Changing an antibody Fv against PatD, one variant at a time

The target is the heterocyst frequency control protein PatD from Cyanophyceae: MTAPPYLEQVRVLQQALDEPIWEQALIEPTQLKQQIQTVKELYTQYQWLSQPDVVEENLAQRFRSIVVEIDKQLRLLEIDGLFLQNARQAATQTQRRDQIRDRLVLLNRYCEALLQL

The starting Fv, with VH and VL each numbered sequentially: VH: EVQLQESGPSLVKPSQTLSLTCSVTGDSVTSVLWSWIRKFPGNKLEYMGYIYSNGKTYYHPSLKSRISITRDTSKNQYYLQLNSVTTEDTATYYCARGLGSYWGQGTSVTVSS VL: DIVLTQSPATLSVTPGDSVSLSCRASQSVRPYLHWYQQKSHESPRLLIKYADILVSGIPSRFSGSGSGTDFTLSINSVETEDFGMYFCQQISSDPLTFGGGTKLEIK

Here is the predicted structure of the unmutated complex.
Amino acid sequence: MTAPPYLEQVRVLQQALDEPIWEQALIEPTQLKQQIQTVKELYTQYQWLSQPDVVEENLAQRFRSIVVEIDKQLRLLEIDGLFLQNARQAATQTQRRDQIRDRLVLLNRYCEALLQL
Amino acid sequence: EVQLQESGPSLVKPSQTLSLTCSVTGDSVTSVLWSWIRKFPGNKLEYMGYIYSNGKTYYHPSLKSRISITRDTSKNQYYLQLNSVTTEDTATYYCARGLGSYWGQGTSVTVSS
Amino acid sequence: DIVLTQSPATLSVTPGDSVSLSCRASQSVRPYLHWYQQKSHESPRLLIKYADILVSGIPSRFSGSGSGTDFTLSINSVETEDFGMYFCQQISSDPLTFGGGTKLEIK
Repeated sequence: MTAPPYLEQVRVLQQALDEPIWEQALIEPTQLKQQIQTVKELYTQYQWLSQPDVVEENLAQRFRSIVVEIDKQLRLLEIDGLFLQNARQAATQTQRRDQIRDRLVLLNRYCEALLQL
Repeated sequence: EVQLQESGPSLVKPSQTLSLTCSVTGDSVTSVLWSWIRKFPGNKLEYMGYIYSNGKTYYHPSLKSRISITRDTSKNQYYLQLNSVTTEDTATYYCARGLGSYWGQGTSVTVSS
Repeated sequence: DIVLTQSPATLSVTPGDSVSLSCRASQSVRPYLHWYQQKSHESPRLLIKYADILVSGIPSRFSGSGSGTDFTLSINSVETEDFGMYFCQQISSDPLTFGGGTKLEIK
């Protein structure tokens, strides 16, 4: 059984970043934790950083630079989730939700950049 | 494939309650938030409100005193009630997944005596 | 309430032209702005989310740009199926609001 094609992997990851899922998750701590875990598991499953020939050689540098940014943003997203979970004041909760939304926008842009390689 | 279908009366008299149903297939009314949006004559869109998966609601402030959004999870449906309608409530009413990722076909409602 | 002002109200073009539609917000909505298309007798369809992210299945001739208060939807080489209404929507703060729309019509 062969792994799904690279472009299909990128589309699946981007679908897991879908706006209605996350707007709901931002108000429900259990759902937020689940969605962060779902996205992390997809990314980990694809093993893009450890696969030398995912794309053609002439695209390899740009591919790796984008994936490094995705990796970074996913680690920061998990931290953002913890900060939101621990926030006690309404103003702080709003700030943390906006930070998560900004992270999701960046991740969506990186997925689109991968689709355009 | 997610599909949404509005149903309800096409004609309502002033001062009555407008009741609409959104039937959802291909997704659960408890998986994400779901919205009601209306389009007035002249192409003006108004976001009426939404219901979260936990049952909490948000309503547009101008409608808050007369709007109710509810759901029935066993039927996979959610509902709009708009009390005390006037001719200014004449519009096409849409249900939508999330904040607008998928829209129903829309149902035209006229408020007239 | 955040007011979204779309311009022009009507844009008459010939298939093959490239066009830009403007949406201006009364205050910053950061990148939290979506674009919709509504053709005659159809429901709205999401084209662009978060100002510049193309929705899967939407043709690549559509693109979005902008942040803060000034946003643009661009259509490179308009096709006959593109004629209809275009709306912007802000999702930055409640109440969520829509622009007044731009009608894209054949010249």

All structures and effects on binding here are estimates from a prediction model, and none has been measured.

The first variant is VL I53->V, in CDR-L2. The starting Fv, our baseline, has no reliable placement on PatD, so the isoleucine has no known partners. The change is predicted to be harmful. The variant has no reliable placement either, so contacts can't explain the cost of losing a methyl group.

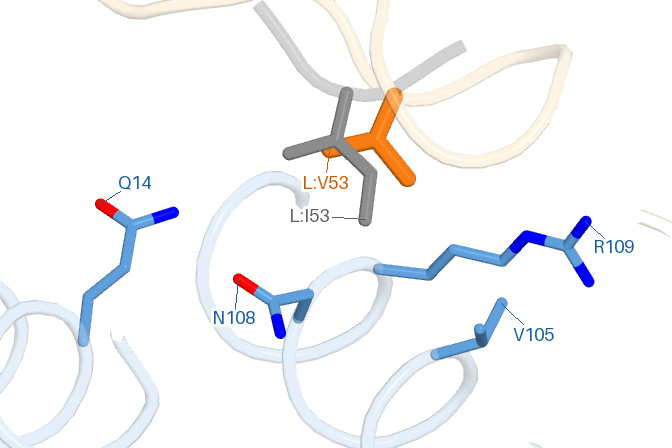
VL I53->V near target Q14, V105, N108 and R109, with the old side chain gray, the new one orange and target residues blue. Dashes in these pictures mark polar contacts in a single prediction; the text counts only contacts that most of the models share.

Next come VH V32->T in CDR-H1 and VH Y52->F in CDR-H2, neither with contacts to go on. Computed binding goes down. One change adds a hydroxyl and the other removes one, but the docking stays uncertain and neither can be singled out.

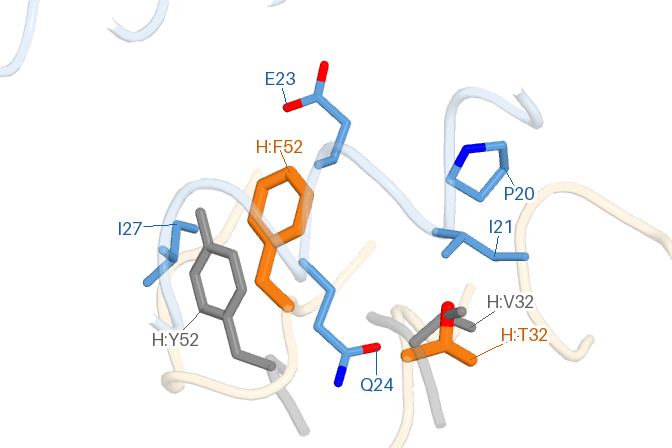
VH V32->T and Y52->F with target P20, I21, E23, Q24 and I27.

VH V32->S is paired with VL P31->R in CDR-L1, again with no known partners for the old residues. This variant is predicted to bind more weakly. Both sites become more polar, but there is no trustworthy interface to interpret.

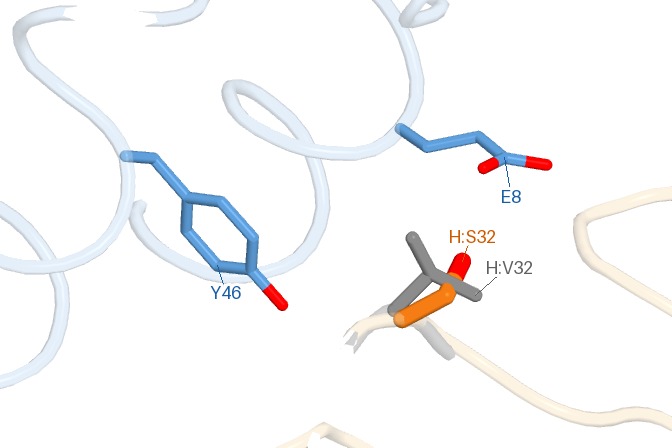
VH V32->S near target E8 and Y46, with the old binder overlaid on the new pose.

VH S53->P in CDR-H2 comes with VH L99->I in CDR-H3, both at positions without established contacts. The pair is computed to be unfavorable. Proline and the beta-branched isoleucine both restrict the backbone, though with the complex still unsettled that is only a possible cause.

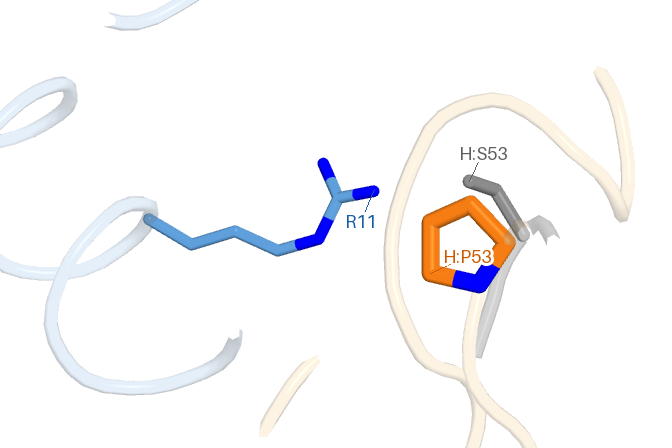
VH S53->P near target R11, with the old binder overlaid on the new pose.

Another variant makes VL K49->Y, in the framework, and VL I53->Y. What the old residues touch is unknown. Predicted binding is weaker. The added aromatic rings produce no dependable binding mode, and the reason for the drop is unclear.

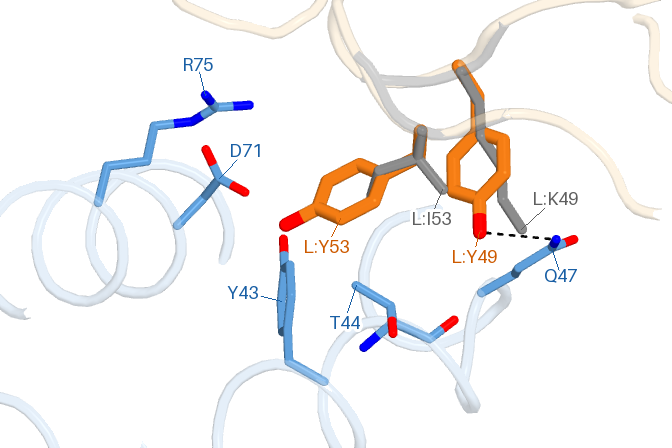
VL K49->Y and I53->Y near target Y43, T44, Q47, D71 and R75, with the old binder overlaid on the new pose.

VH L99->Y and VL P31->E also replace residues without assigned partners. Together they are predicted to be harmful. The Fv again finds no clear site, so the starting sequence remains the baseline.

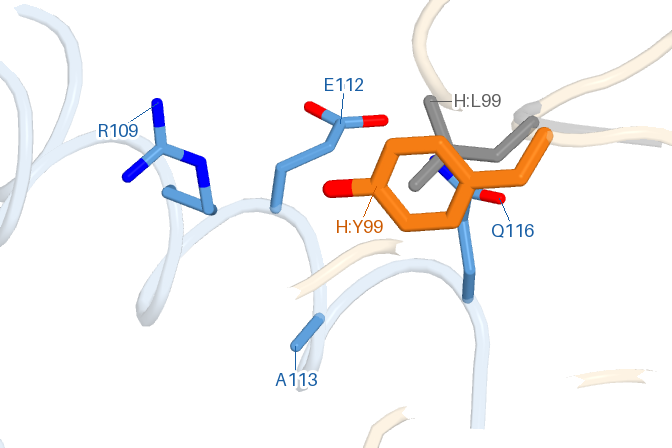
VH L99->Y near target R109, E112, A113 and Q116, with the old binder overlaid on the new pose.

VH S53->G removes the side chain of a serine with no known contacts. Computed binding goes up, and this becomes the baseline. The Fv now has a credible placement, with the backbone of VH G53 hydrogen bonding to target Q24. Glycine is small and adopts backbone angles that other residues find costly, so it probably helps CDR-H2 settle against this helix.

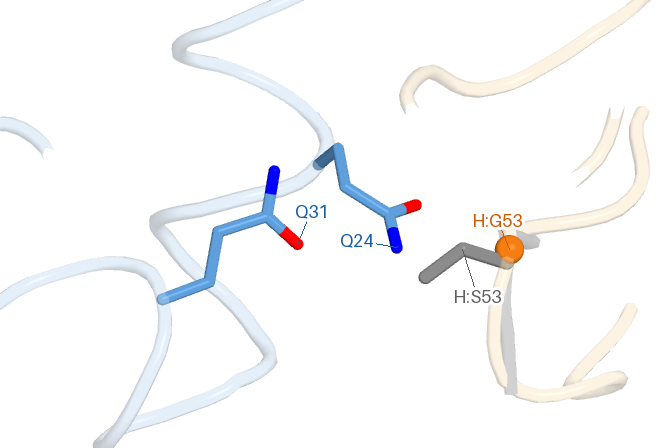
VH S53->G with target Q24 and Q31.

The next changes are VH Y52->N and VL D52->Y. VH Y52 lies against target Q24 and I27, while VL D52 forms a salt bridge with target R109. The variant is predicted to bind far more weakly, and its placement becomes unreliable. It gives up a broad packing surface on one chain and a charge pair on the other, and either loss could matter.

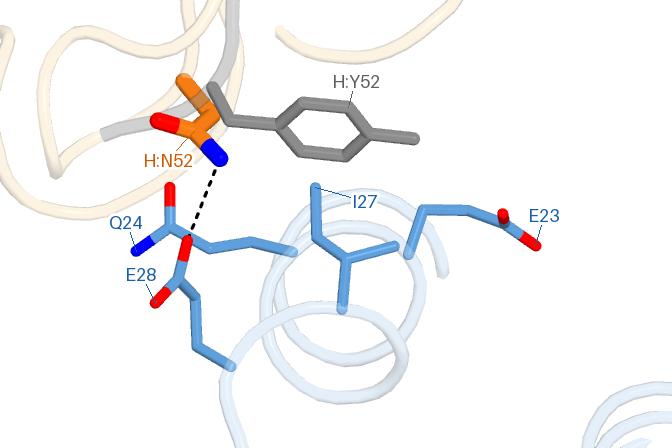
VH Y52->N with target E23, Q24, I27 and E28.

VH S31->K is combined with VH L99->K. The serine's backbone hydrogen bonds to target Q31, and the leucine rests on target E19 and E23. The pair is computed to be strongly favorable and joins the baseline. VH K31 keeps the same backbone bond. VH K99 still packs against both glutamates, and adds a backbone hydrogen bond to E19 and a salt bridge with E23. VH L33 also trades its packing on target E23 for a main-chain hydrogen bond with target P20.

Lysine seems well suited to position 99, since its carbon chain can pack as leucine does while its tip answers the acidic surface, apparently outweighing the repulsion from nearby target R101. Still, the gain belongs to both changes together.

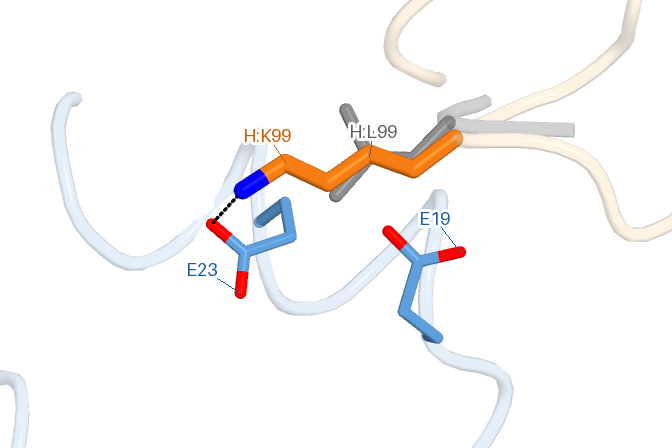
VH L99->K with target E19 and E23.

Then come VH V32->I and VH K99->L. The valine sits on target P20 and I21, and the lysine has the contacts with target E19 and E23 just described. Computed binding falls. Isoleucine touches the same residues as valine. Leucine keeps the packing but loses the salt bridge and the backbone bond to E19, and the bond from VH L33 to target P20 disappears too. That supports a role for the lysine, although the extra bulk at VH 32 may contribute.

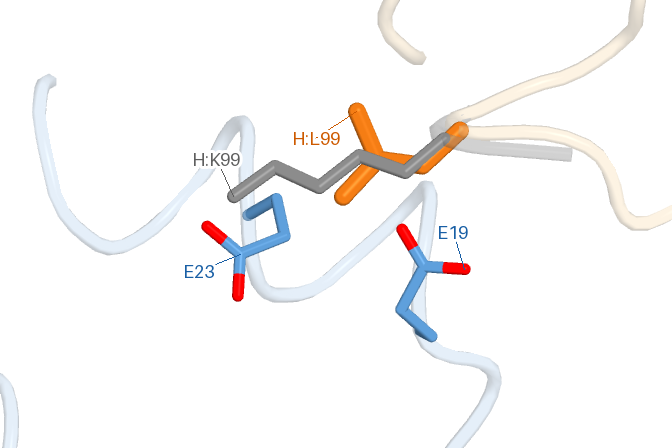
VH K99->L with target E19 and E23.

VL D94->E lengthens a CDR-L3 residue that has no consistent contact with PatD. The change is predicted to be harmless, with no real gain, so the baseline keeps aspartate. Glutamate finds no steady partner either, as might be expected for a similar residue outside the interface.

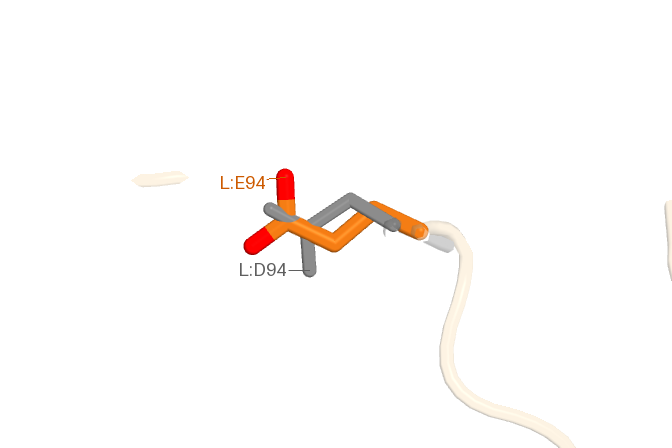
VL D94->E, with no target residue close enough to show.

In CDR-H3, VH G98->E comes with VH S101->P. The glycine only grazes target E19 and P20, and the serine brushes P20. Computed binding drops sharply, and the Fv no longer docks convincingly. Glutamate would bring bulk and negative charge next to target E19, while proline could distort the loop carrying VH K99. Either could be responsible.

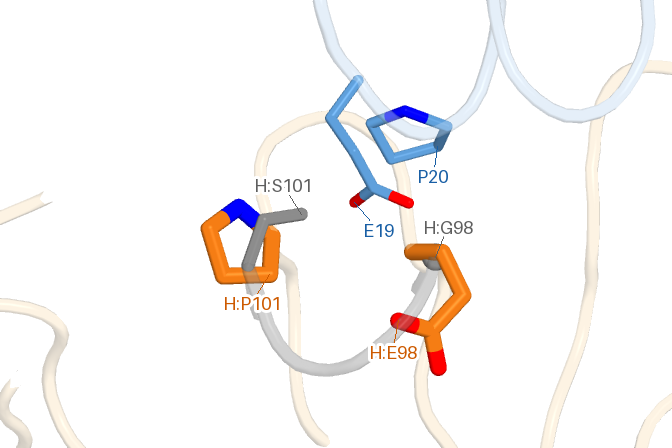
VH G98->E and S101->P with target E19 and P20, the variant overlaid on the earlier design's pose.

VH Y52->R replaces a ring that now covers target E23, Q24 and I27. This is predicted to be very harmful, and no dependable placement remains. Although a glutamate is nearby, positive charge evidently does not make up for the tyrosine. The likely need is a flat, rigid side chain against the helix. The earlier phenylalanine variant kept a ring and also lost ground, so the hydroxyl may count, but that variant had a second change and no clear pose.

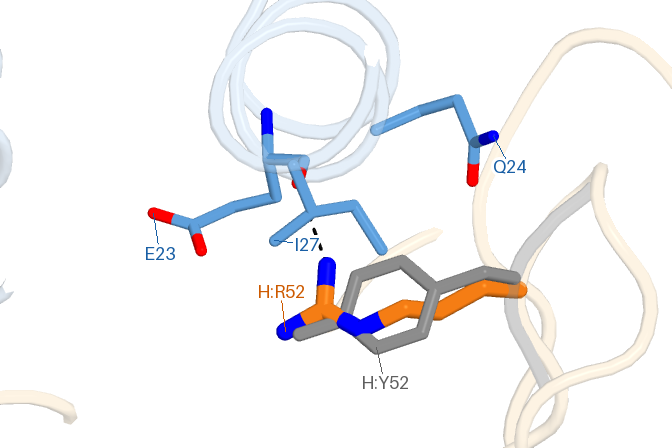
VH Y52->R with target E23, Q24 and I27.

VH G53->S puts serine back where glycine makes only its backbone bond to target Q24. The variant is predicted to bind more weakly. Serine keeps that bond and adds packing and another hydrogen bond to Q24. Elsewhere, VL R30 gains a salt bridge with target D98 and VH L33 packs on target E23, but L33 loses its main-chain bond to target P20. Even a small side chain seems to nudge the Fv out of its better seating, at a cost the added contacts don't repay.

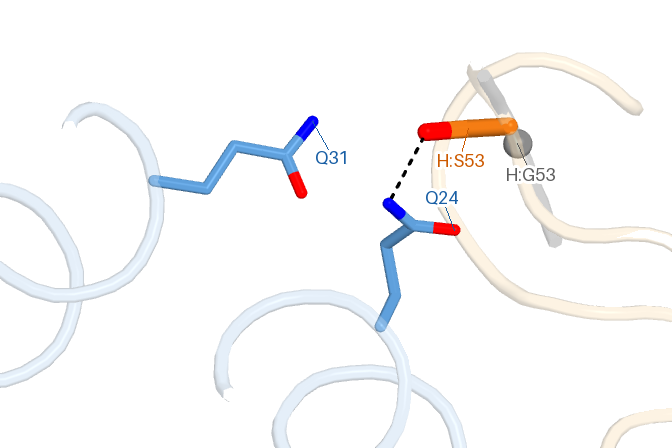
VH G53->S with target Q24 and Q31.

VH K56->D reverses the charge of a CDR-H2 residue with no lasting target contact. Computed binding is about the same, and the baseline stays. The aspartate only skims target I27, so this position is probably too peripheral for its charge to matter much.

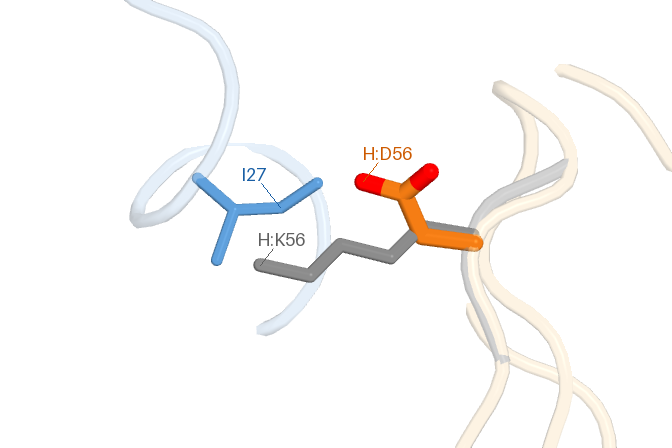
VH K56->D with target I27.

VL D52->N neutralizes the aspartate that pairs with target R109. It is predicted to be harmless but no improvement, and aspartate is retained. Asparagine hydrogen bonds to the same arginine, suggesting that a short polar partner is enough. The large loss with VH Y52->N and VL D52->Y therefore probably did not come from removing this charge alone.

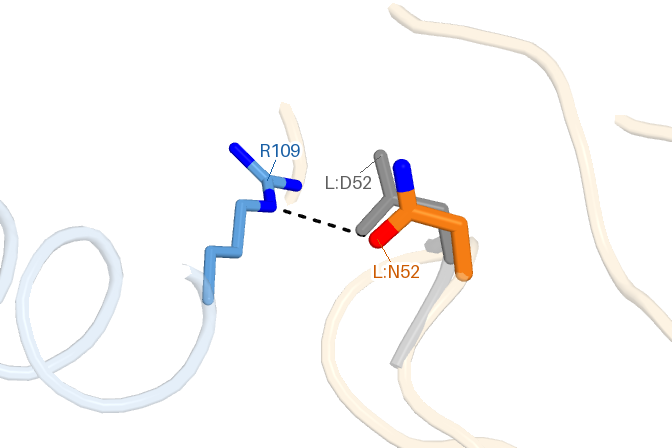
VL D52->N with target R109.

VH G53->A is tried with VH N54->I. The glycine bonds to target Q24 through its backbone, and the asparagine lightly touches target Q24, I27 and E28. The pair is computed to be unfavorable. Alanine keeps the bond and packs against Q24, isoleucine packs against I27, and VH L33 meets target E23. However, the backbone bonds from VH L33 to target P20 and from VH K99 to target E19 both go. The resemblance to the serine result suggests crowding at VH 53, though the isoleucine may share the blame.

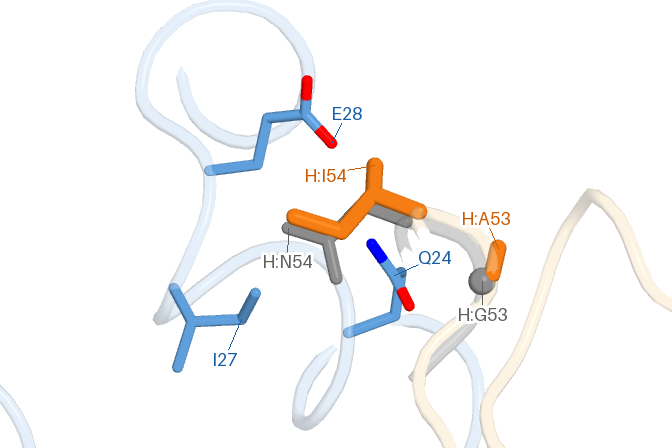
VH G53->A and N54->I with target Q24, I27 and E28.

VL I53->R replaces an isoleucine lying against target N108 and R109. The variant is predicted to bind much more weakly. Arginine hydrogen bonds to N108 and packs on N108 and target E112, but the packing on R109 is gone, as are the VH backbone bonds to target P20 and E19. A long cation beside R109 plausibly shifts the whole Fv. The valine and tyrosine variants also fared worse, albeit without clear poses, which fits a preference for isoleucine's particular size and shape.

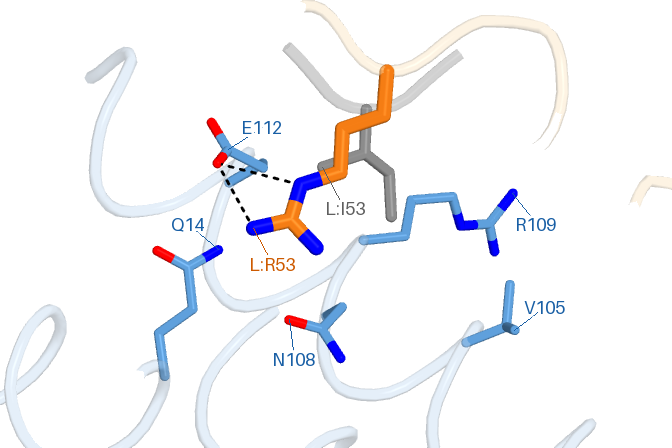
VL I53->R with target Q14, V105, N108, R109 and E112.

The best design carries VH S31->K, S53->G and L99->K, with VL unchanged. It is predicted to bind far more tightly than the start, and its modelled interface is moderately reliable.

Its sequence is: VH: EVQLQESGPSLVKPSQTLSLTCSVTGDSVTKVLWSWIRKFPGNKLEYMGYIYGNGKTYYHPSLKSRISITRDTSKNQYYLQLNSVTTEDTATYYCARGKGSYWGQGTSVTVSS VL: DIVLTQSPATLSVTPGDSVSLSCRASQSVRPYLHWYQQKSHESPRLLIKYADILVSGIPSRFSGSGSGTDFTLSINSVETEDFGMYFCQQISSDPLTFGGGTKLEIK

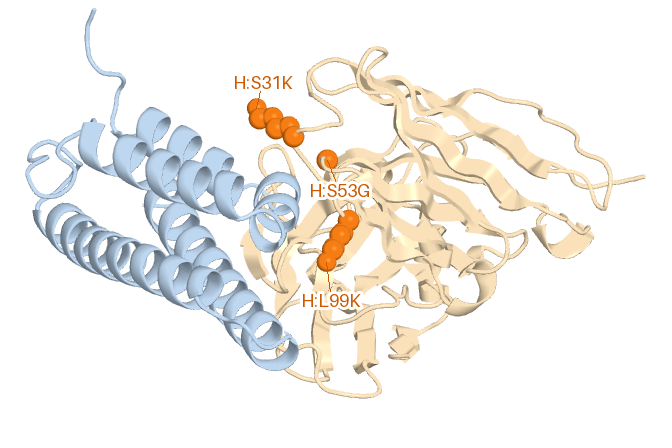
The final complex, with the target pale blue, the binder pale orange and side chains that differ from the start as orange spheres.

The predictions favor a binder that spans two patches of PatD. On the first, from target D18 to Q31, VH supplies positive side chains for the acids: R97 for target D18, and K99 for target E23 while also lying along E19. It also supplies packing, with VH V32 on target P20 and I21 and the ring of VH Y52 on target E23, Q24 and I27. Glycine is preferred at VH 53, and the backbones of VH K31, L33, G53 and K99 make hydrogen bonds worth preserving.

On the second patch, VL R30 pairs with target D102, and VL Y32 hydrogen bonds to D102 and packs on target R101. VL K49 bonds to target N108, and VL Y50 covers target V105 and bonds through its backbone to R109. Of these, only K49 was varied, and never alone. Target R109 accepts aspartate or asparagine at VL 52, with the nonpolar VL I53 alongside. VH 56 and VL 94 appear tolerant.

The predictions argue against a side chain at VH 53, arginine at VH 52 or VL 53, and glutamate at VH 98 combined with proline at VH 101. They also warn against judging a change by its local contacts, since several variants gain some while losing backbone bonds to the target around E19 and P20, and their computed binding falls.